Designing a minibinder against a Sphingomonas DUF4376 protein

The target is a DUF4376 domain-containing protein from Sphingomonas.

Target sequence: MAEFWVIYDPIDGNERWRGSGPAGASALQEIPEGLSLAVVPMEVVRTAQLDLEVLRTFACRKVDQSAEALRMRFLTPGAGQAITYTRKEAEARAWSIDNSVAVPFLTREAAARSMTLADLAAEVISQADAWVMVGAEIEGMRMGAKTSVAAAETFGAIVAAAELQWPA

Starting binder: MSSLEKLLKKLEERLKTAEGEEKKEAKEIIEFVKKNWDELKEMEKENPIYLNIDDVDLDDKEIFQIFGNILRVNFKIWKEMKK

Predicted starting complex, target first:
Amino acid sequence: MAEFWVIYDPIDGNERWRGSGPAGASALQEIPEGLSLAVVPMEVVRTAQLDLEVLRTFACRKVDQSAEALRMRFLTPGAGQAITYTRKEAEARAWSIDNSVAVPFLTREAAARSMTLADLAAEVISQADAWVMVGAEIEGMRMGAKTSVAAAETFGAIVAAAELQWPA
Amino acid sequence: MSSLEKLLKKLEERLKTAEGEEKKEAKEIIEFVKKNWDELKEMEKENPIYLNIDDVDLDDKEIFQIFGNILRVNFKIWKEMKK
Repeated sequence: MAEFWVIYDPIDGNERWRGSGPAGASALQEIPEGLSLAVVPMEVVRTAQLDLEVLRTFACRKVDQSAEALRMRFLTPGAGQAITYTRKEAEARAWSIDNSVAVPFLTREAAARSMTLADLAAEVISQADAWVMVGAEIEGMRMGAKTSVAAAETFGAIVAAAELQWPA
Repeated sequence: MSSLEKLLKKLEERLKTAEGEEKKEAKEIIEFVKKNWDELKEMEKENPIYLNIDDVDLDDKEIFQIFGNILRVNFKIWKEMKK
């Protein structure tokens, strides 16, 4: 399966060369100092002028894929684990309002960890709130990157706008 | 004229202005292409050579460096895949 790429100057965003080769060839290219390489769909390089609208569409798809990868890494446990986390959060929040509610998941974990229910519920709520904040940040980054991709006017600027970086 | 033939012809023309180590490198790249011509043509059918090489603005050093690297790396991988 062929790969297609553009070698470009990241300072002015303009193309310098176009290449193609077997799968994996782009990763092994020696890039002249000061230039960069981006792998692109064939449709971007099919015509004399780069098809930047195809590039923008591709860049937005990469942004969505990157955001989904971050979500899977940080927010989406396996199906069984997701059910457990949801039930623990619901128990912790309900118990915080009314200490008489049944909390079978919290009760078993608190006993196993030698914790009070109050301490465990606070921990569970704190962790759940952190997950909401992570999710909100990923969504903000995704939509911000798409906005930047739409506004970018050079090959290099579009590529740069699509690069999501998760804050440490 | 195929894209590979156009690329080779363009590089041979630019070789006439190249000097020193760039001229040596250019000769090695051109010799590589001629030595492996039939296999490079077969590779080109599977991995199309680039459409707009004539429209890029590169100096002679960049042309030789980029073209030689693309072809030699691609050819090495392509031959490994054919084993």

Every structure and binding outcome here is a computed prediction, and none has been measured.

1. The binder's N69, in helix 3, lies against the target's Q29 and E30, hydrogen bonding to Q29 and to the backbone of E30. Is N69→D bad news for binding? Prediction: yes, binding suffers badly, and the starting design remains the parent. The variant finds no reliable placement on the target. The site probably depends on asparagine's neutral amide: aspartate has the same shape, but cannot donate a hydrogen bond and brings a negative charge close to E30.

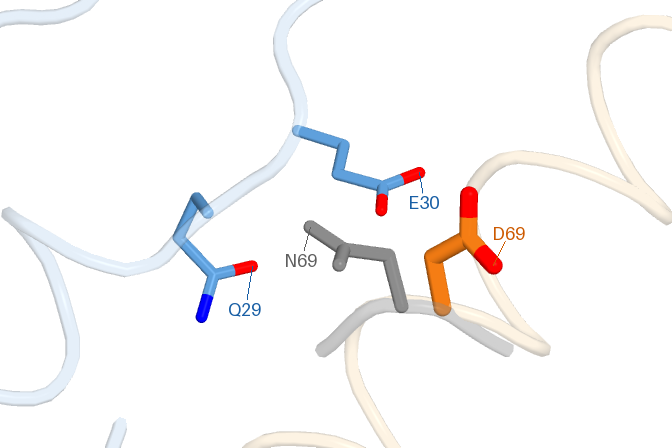
N69→D beside the target's Q29 and E30, with the old side chain gray, the new one orange and target residues blue. The close-ups each come from a single predicted structure, whose polar contacts are dashed; a bond that most other predictions lack is treated as absent in the text.

2. The binder's I63, also in helix 3, has no consistent contact with the target. Does I63→W make this binder stickier? Prediction: yes, stickier, and this variant becomes the parent. W63 rests against the target's W17. The binder's D57 gains a backbone hydrogen bond and packing with the target's R16, and I66 reaches the target's I7, while Y50 leaves the target's V45 and V56 leaves W17. The broad indole ring likely covers nonpolar surface that isoleucine could not reach.

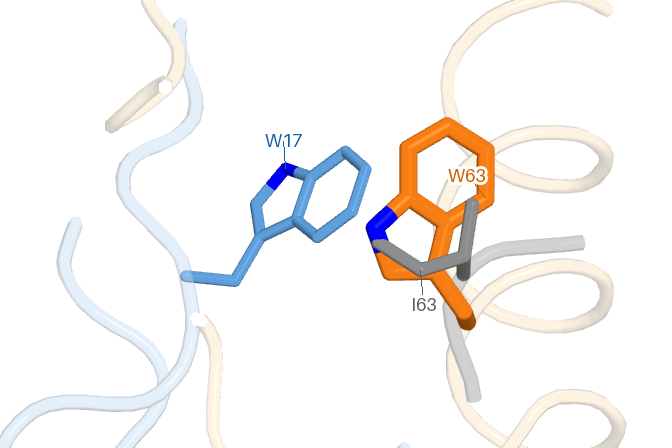
I63→W with the target's W17.

3. In the new parent, N69 still touches the target's Q29 and E30 and bonds to the E30 backbone. Would N69→H be preferred for engaging the target? Prediction: no, the parent binds far better and stays. H69 keeps those contacts and adds a hydrogen bond to the backbone of the target's L28, and the binder's Y50 picks up V45 and R46. However, D57 lets go of the target's R16, and Q65 of P32. The bulkier ring may nudge the binder out of position, again suggesting a site suited to a small amide.

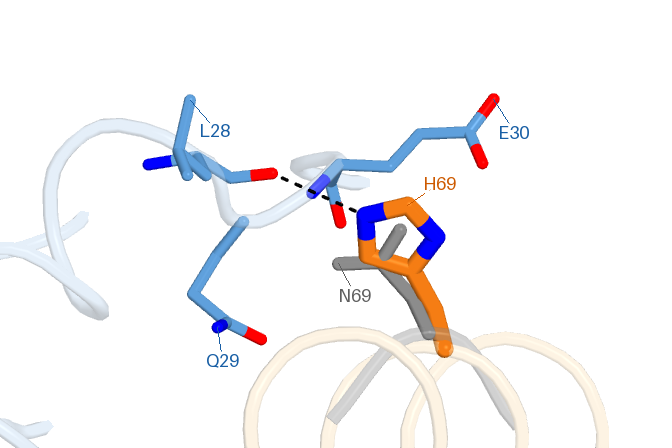
N69→H with the target's L28, Q29 and E30.

4. The binder's V56 sits in a loop and only grazes the target's R16. Is V56→L affinity-enhancing, affinity-reducing or neutral? Prediction: affinity-reducing, so the parent stays. L56 spreads across the target's E15, R16 and W17, and the binder's N69 and I70 regain hydrogen bonds to Q29. Yet D57 loses its hold on R16, and E62 comes off the target's P32. The longer side chain probably rearranges the loop at the expense of its neighbor D57.

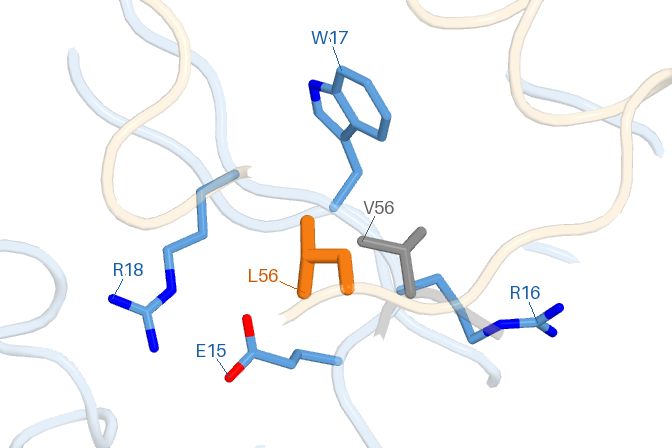
V56→L with the target's E15, R16, W17 and R18.

5. The binder's loop residue P48 makes a backbone hydrogen bond to the target's S20. True or false: would P48→K boost affinity? Prediction: false; affinity falls sharply, and the edit is dropped. The binder docks differently, with K48 against the target's W17. Lysine can offer the same backbone oxygen, so the likely loss is proline's rigidity, which may hold the loop in shape for meeting S20.

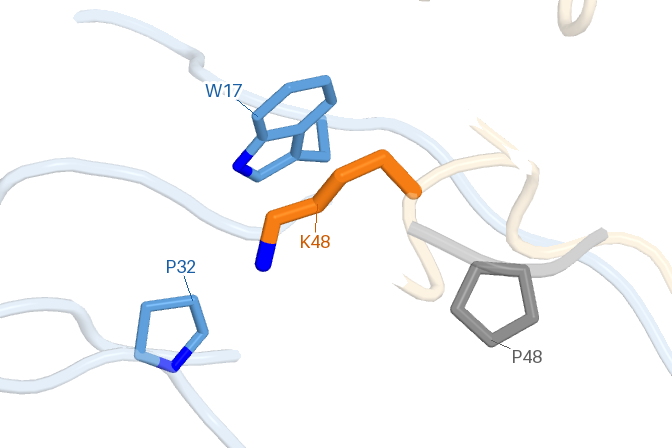
P48→K with the target's W17 and P32, the parent laid onto the new pose.

6. The binder's I66, in helix 3, nestles among the target's I7, W17 and P32. Does I66→V make this a better binder? Prediction: no, a much worse one, and the parent is kept. No dependable binding position emerges. Valine is only one carbon smaller, which suggests that this nonpolar patch needs a close match to isoleucine's shape.

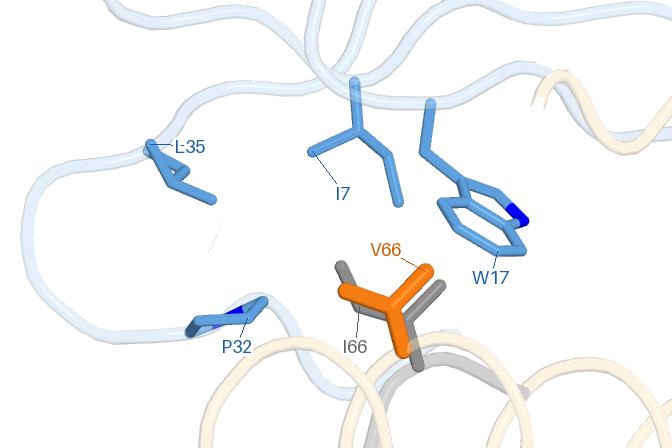
I66→V with the target's I7, W17, P32 and L35.

7. The binder's Y50, in a loop, brushes the target's R18 and S20. Is Y50→H bad news for binding? Prediction: yes, binding suffers heavily, so tyrosine stays. The variant does not settle convincingly on the target. Such light contacts do not explain so large a loss, though the big tyrosine ring may support the loop in a way that a smaller side chain cannot.

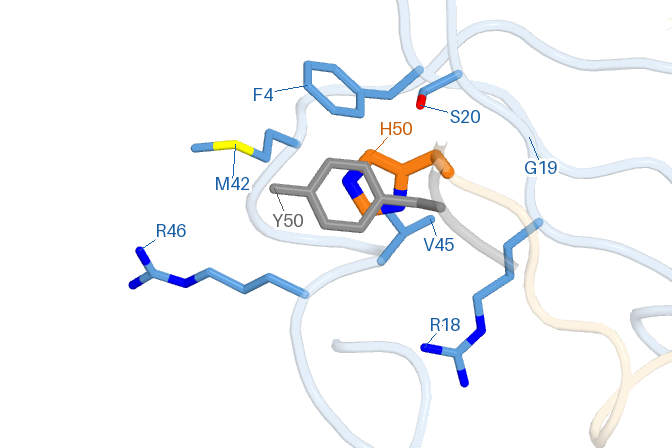
Y50→H laid onto the parent's pose, with the target's F4, R18, G19, S20, M42, V45 and R46.

8. The binder's V73, in helix 3, presses on A25 and L28 in a helix of the target. Does V73→A make the binder stickier? Prediction: no, far less sticky, and the parent stands. The binder adopts another orientation, placing A73 by the target's R18. Alanine favors helices, but it probably lacks the volume for a snug fit against A25 and L28.

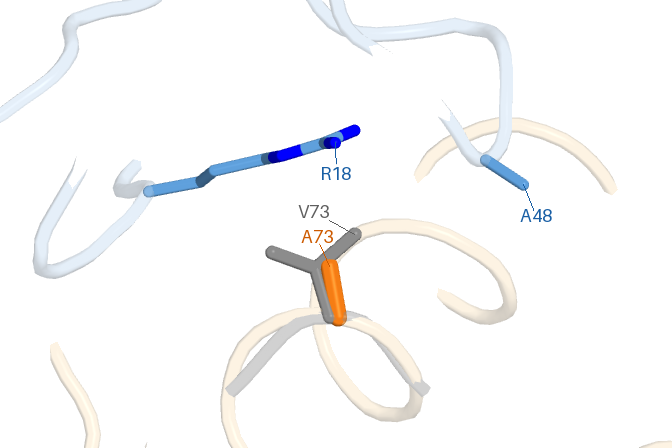
V73→A with the target's R18 and A48, the parent laid onto the new pose.

9. Back in the loop, the binder's Y50 has only its light touch on the target's R18 and S20. Would Y50→L be preferred over the parent? Prediction: no, the parent binds much better and is retained. The binder lands in a different arrangement, with L50 on the target's W17. Histidine offers a ring and leucine offers nonpolar bulk, yet neither substitutes, so tyrosine's full size and shape seem to matter.

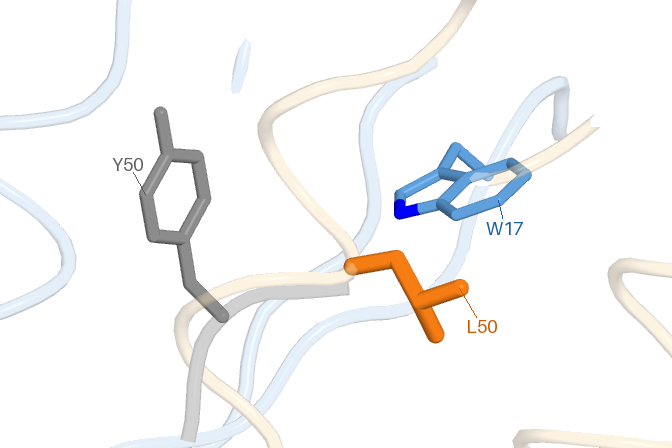
Y50→L with the target's W17, the parent laid onto the new pose.

10. The binder's F67, in helix 3, leans on the target's W17. Is F67→Y affinity-enhancing, affinity-reducing or neutral? Prediction: strongly affinity-reducing, and it is not carried forward. Y67 still meets W17, but the binder shifts, and both D57 and L58 part from the target's R16. The space may fit phenylalanine so closely that even an added hydroxyl moves the surrounding residues.

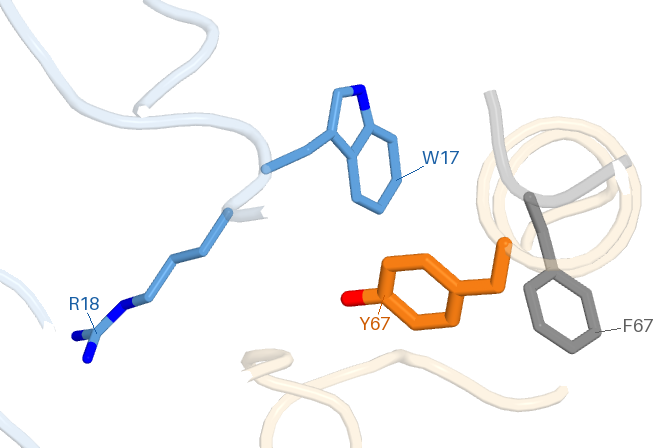
F67→Y with the target's W17 and R18.

11. The binder's Q65, in helix 3, rests on the target's P32. True or false: would Q65→K raise affinity? Prediction: false; affinity goes down, leaving the parent in place. K65 makes no lasting contact with the target. The binder's Y50 reaches R46, N52 bonds to the R16 backbone and E62 meets W17, but D57 and L58 both lose R16. A positive charge might seem apt near the target's E30, yet no salt bridge appears, and neutral glutamine apparently sits better on P32.

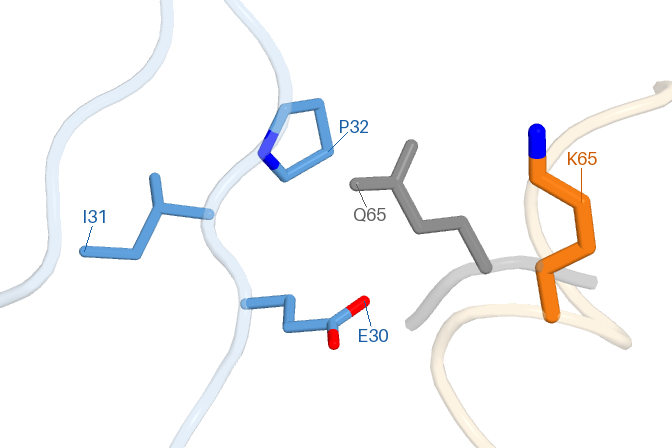
Q65→K with the target's E30, I31 and P32.

12. The parent still has F67 against the target's W17. Does F67→I make it a better binder? Prediction: no, a far worse one, so phenylalanine stays. I67 touches W17 too, but the binder's D57 again loses its hydrogen bond and packing with the target's R16. Since tyrosine has the same effect, the position likely needs a flat, wholly nonpolar ring that keeps the nearby loop aligned.

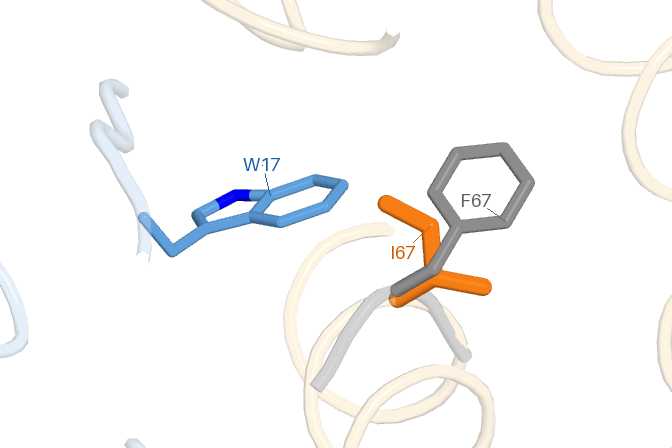
F67→I with the target's W17.

13. The binder's loop residue D57 engages the target's R16 through a backbone hydrogen bond, packing and a salt bridge. Is D57→K bad news for binding? Prediction: yes, very bad news, and the parent is unchanged. The variant has no well-defined place on the target. Reversing the charge probably turns attraction to the arginine into repulsion, unsettling the backbone bond as well.

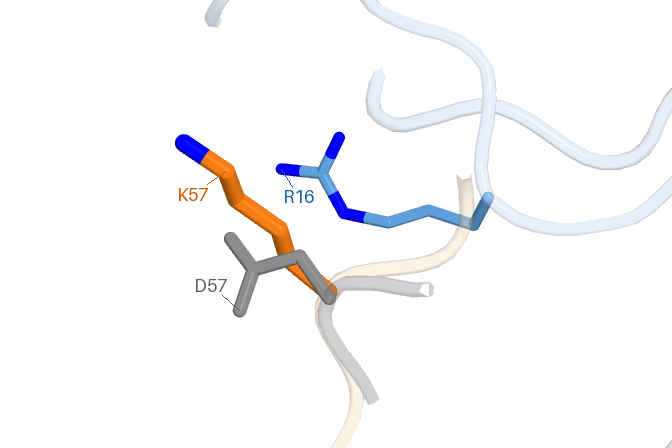
D57→K laid onto the parent's pose, with the target's R16.

14. The binder's V73 still lies against the target's A25 and L28. Does V73→F make the binder stickier? Prediction: no, much less sticky, and valine is kept. No trustworthy complex forms. The ring is likely too large for the space between the two helices. Taken with alanine, this points to a narrow size range centered on valine.

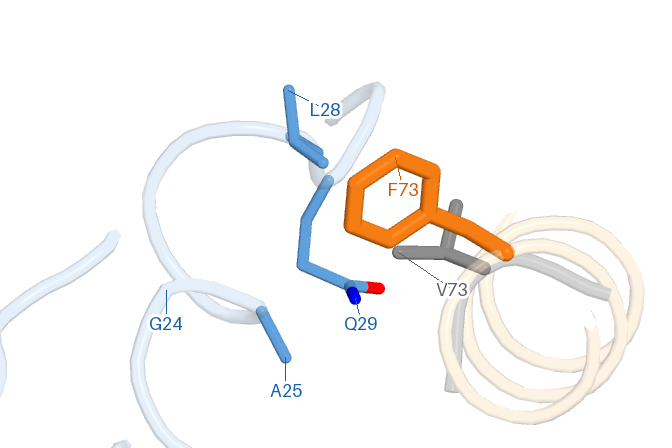
V73→F laid onto the parent's pose, with the target's G24, A25, L28 and Q29.

15. The binder's I66 contacts the target's I7, W17 and P32. Would I66→M be preferred for engaging the target? Prediction: no, the parent binds far better and remains. M66 touches the same residues, but the binder's Q65 slips off P32 and V73 off the target's A25. Flexible methionine may seat the helix less precisely. As with valine, being nonpolar seems insufficient without isoleucine's length and branching together.

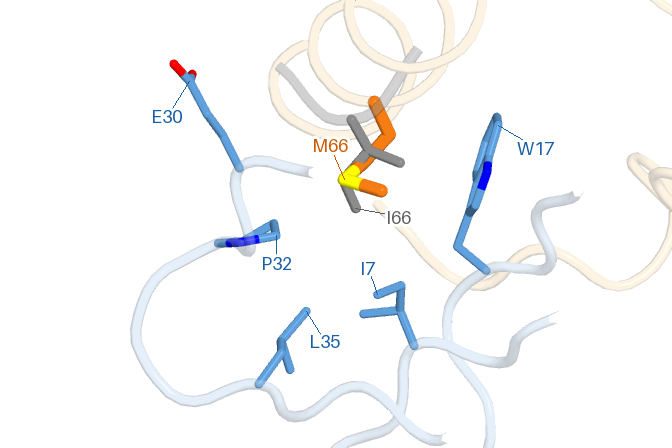
I66→M with the target's I7, W17, E30, P32 and L35.

16. The binder's I70, in helix 3, packs against the target's W5 and W17. Is I70→T affinity-enhancing, affinity-reducing or neutral? Prediction: greatly affinity-reducing, so the parent holds. T70 gives up both tryptophans for a hydrogen bond to the target's Q29. The binder's V56 gains W17, while D57 no longer packs against R16. A polar bond is probably poor compensation for uncovering this aromatic surface.

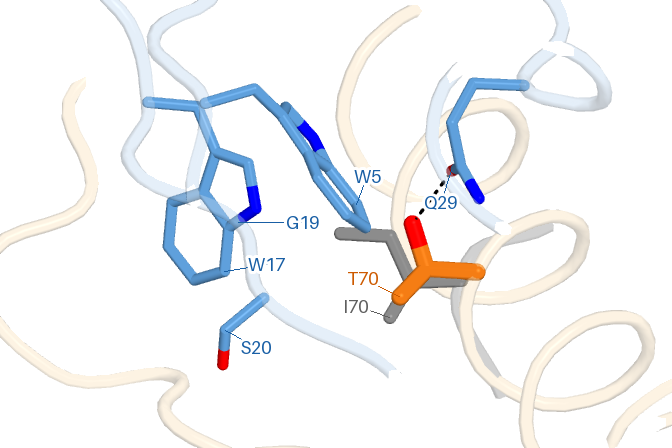
I70→T with the target's W5, W17, G19, S20 and Q29.

17. The binder's V56 makes only glancing contact with the target's R16. True or false: would V56→T boost affinity? Prediction: true, affinity goes up, and the variant becomes the parent. T56 touches R16 just as lightly, and the binder's Y50 now packs against the target's R18. The contacts at position 56 do not explain the gain. Unlike leucine, threonine keeps valine's compact, branched shape, and its hydroxyl may suit a partly exposed loop.

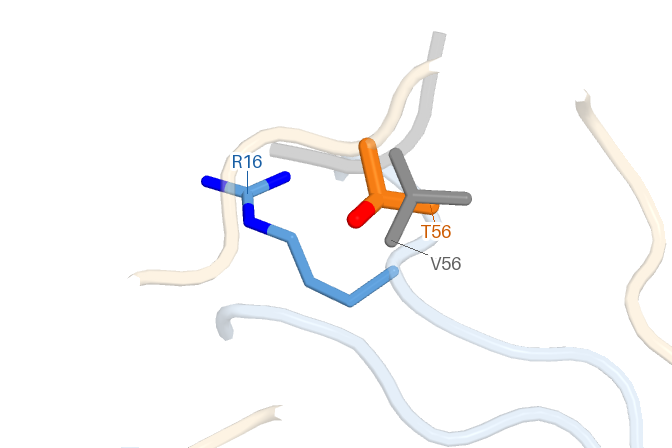
V56→T with the target's R16.

The best design overall carries I63→W + V56→T, and it is predicted to bind far better than the starting binder, with a confidently modelled interface.

Final binder: MSSLEKLLKKLEERLKTAEGEEKKEAKEIIEFVKKNWDELKEMEKENPIYLNIDDTDLDDKEWFQIFGNILRVNFKIWKEMKK

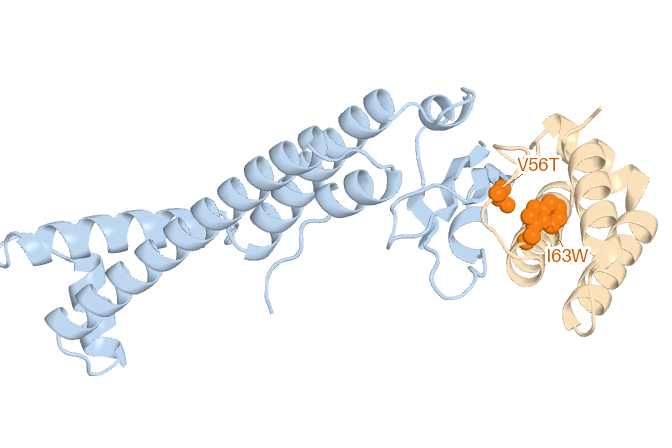
The whole final complex, with the target pale blue, the binder pale orange and the side chains that differ from the start as orange spheres.

The predictions favor a binder that surrounds the target's W17 with closely fitted nonpolar side chains from helix 3: tryptophan at 63, isoleucine at 66, phenylalanine at 67 and isoleucine at 70. The two isoleucines also cover the target's I7, P32 and W5. Along the same helix, the favored choices are glutamine at 65 against P32, asparagine at 69 against Q29 and E30, and valine at 73 against A25 and L28. The binder's N74 and I77 extend the interface toward the target's S20 and P22, though neither is varied here.

In the binder's loop, the predictions favor proline at 48 for the backbone bond to the target's S20, tyrosine at 50 beside R18, compact threonine at 56 and aspartate at 57 facing R16. Many of the variants predicted to bind less well loosen that hold on R16, even while gaining contacts elsewhere.

The changes they disfavor are lysine at 48, 57 or 65, an acid or a ring at 69, extra length at 56, smaller side chains at 50, added polarity at 67 or 70, and even modest changes of size or shape at 66, 67 and 73.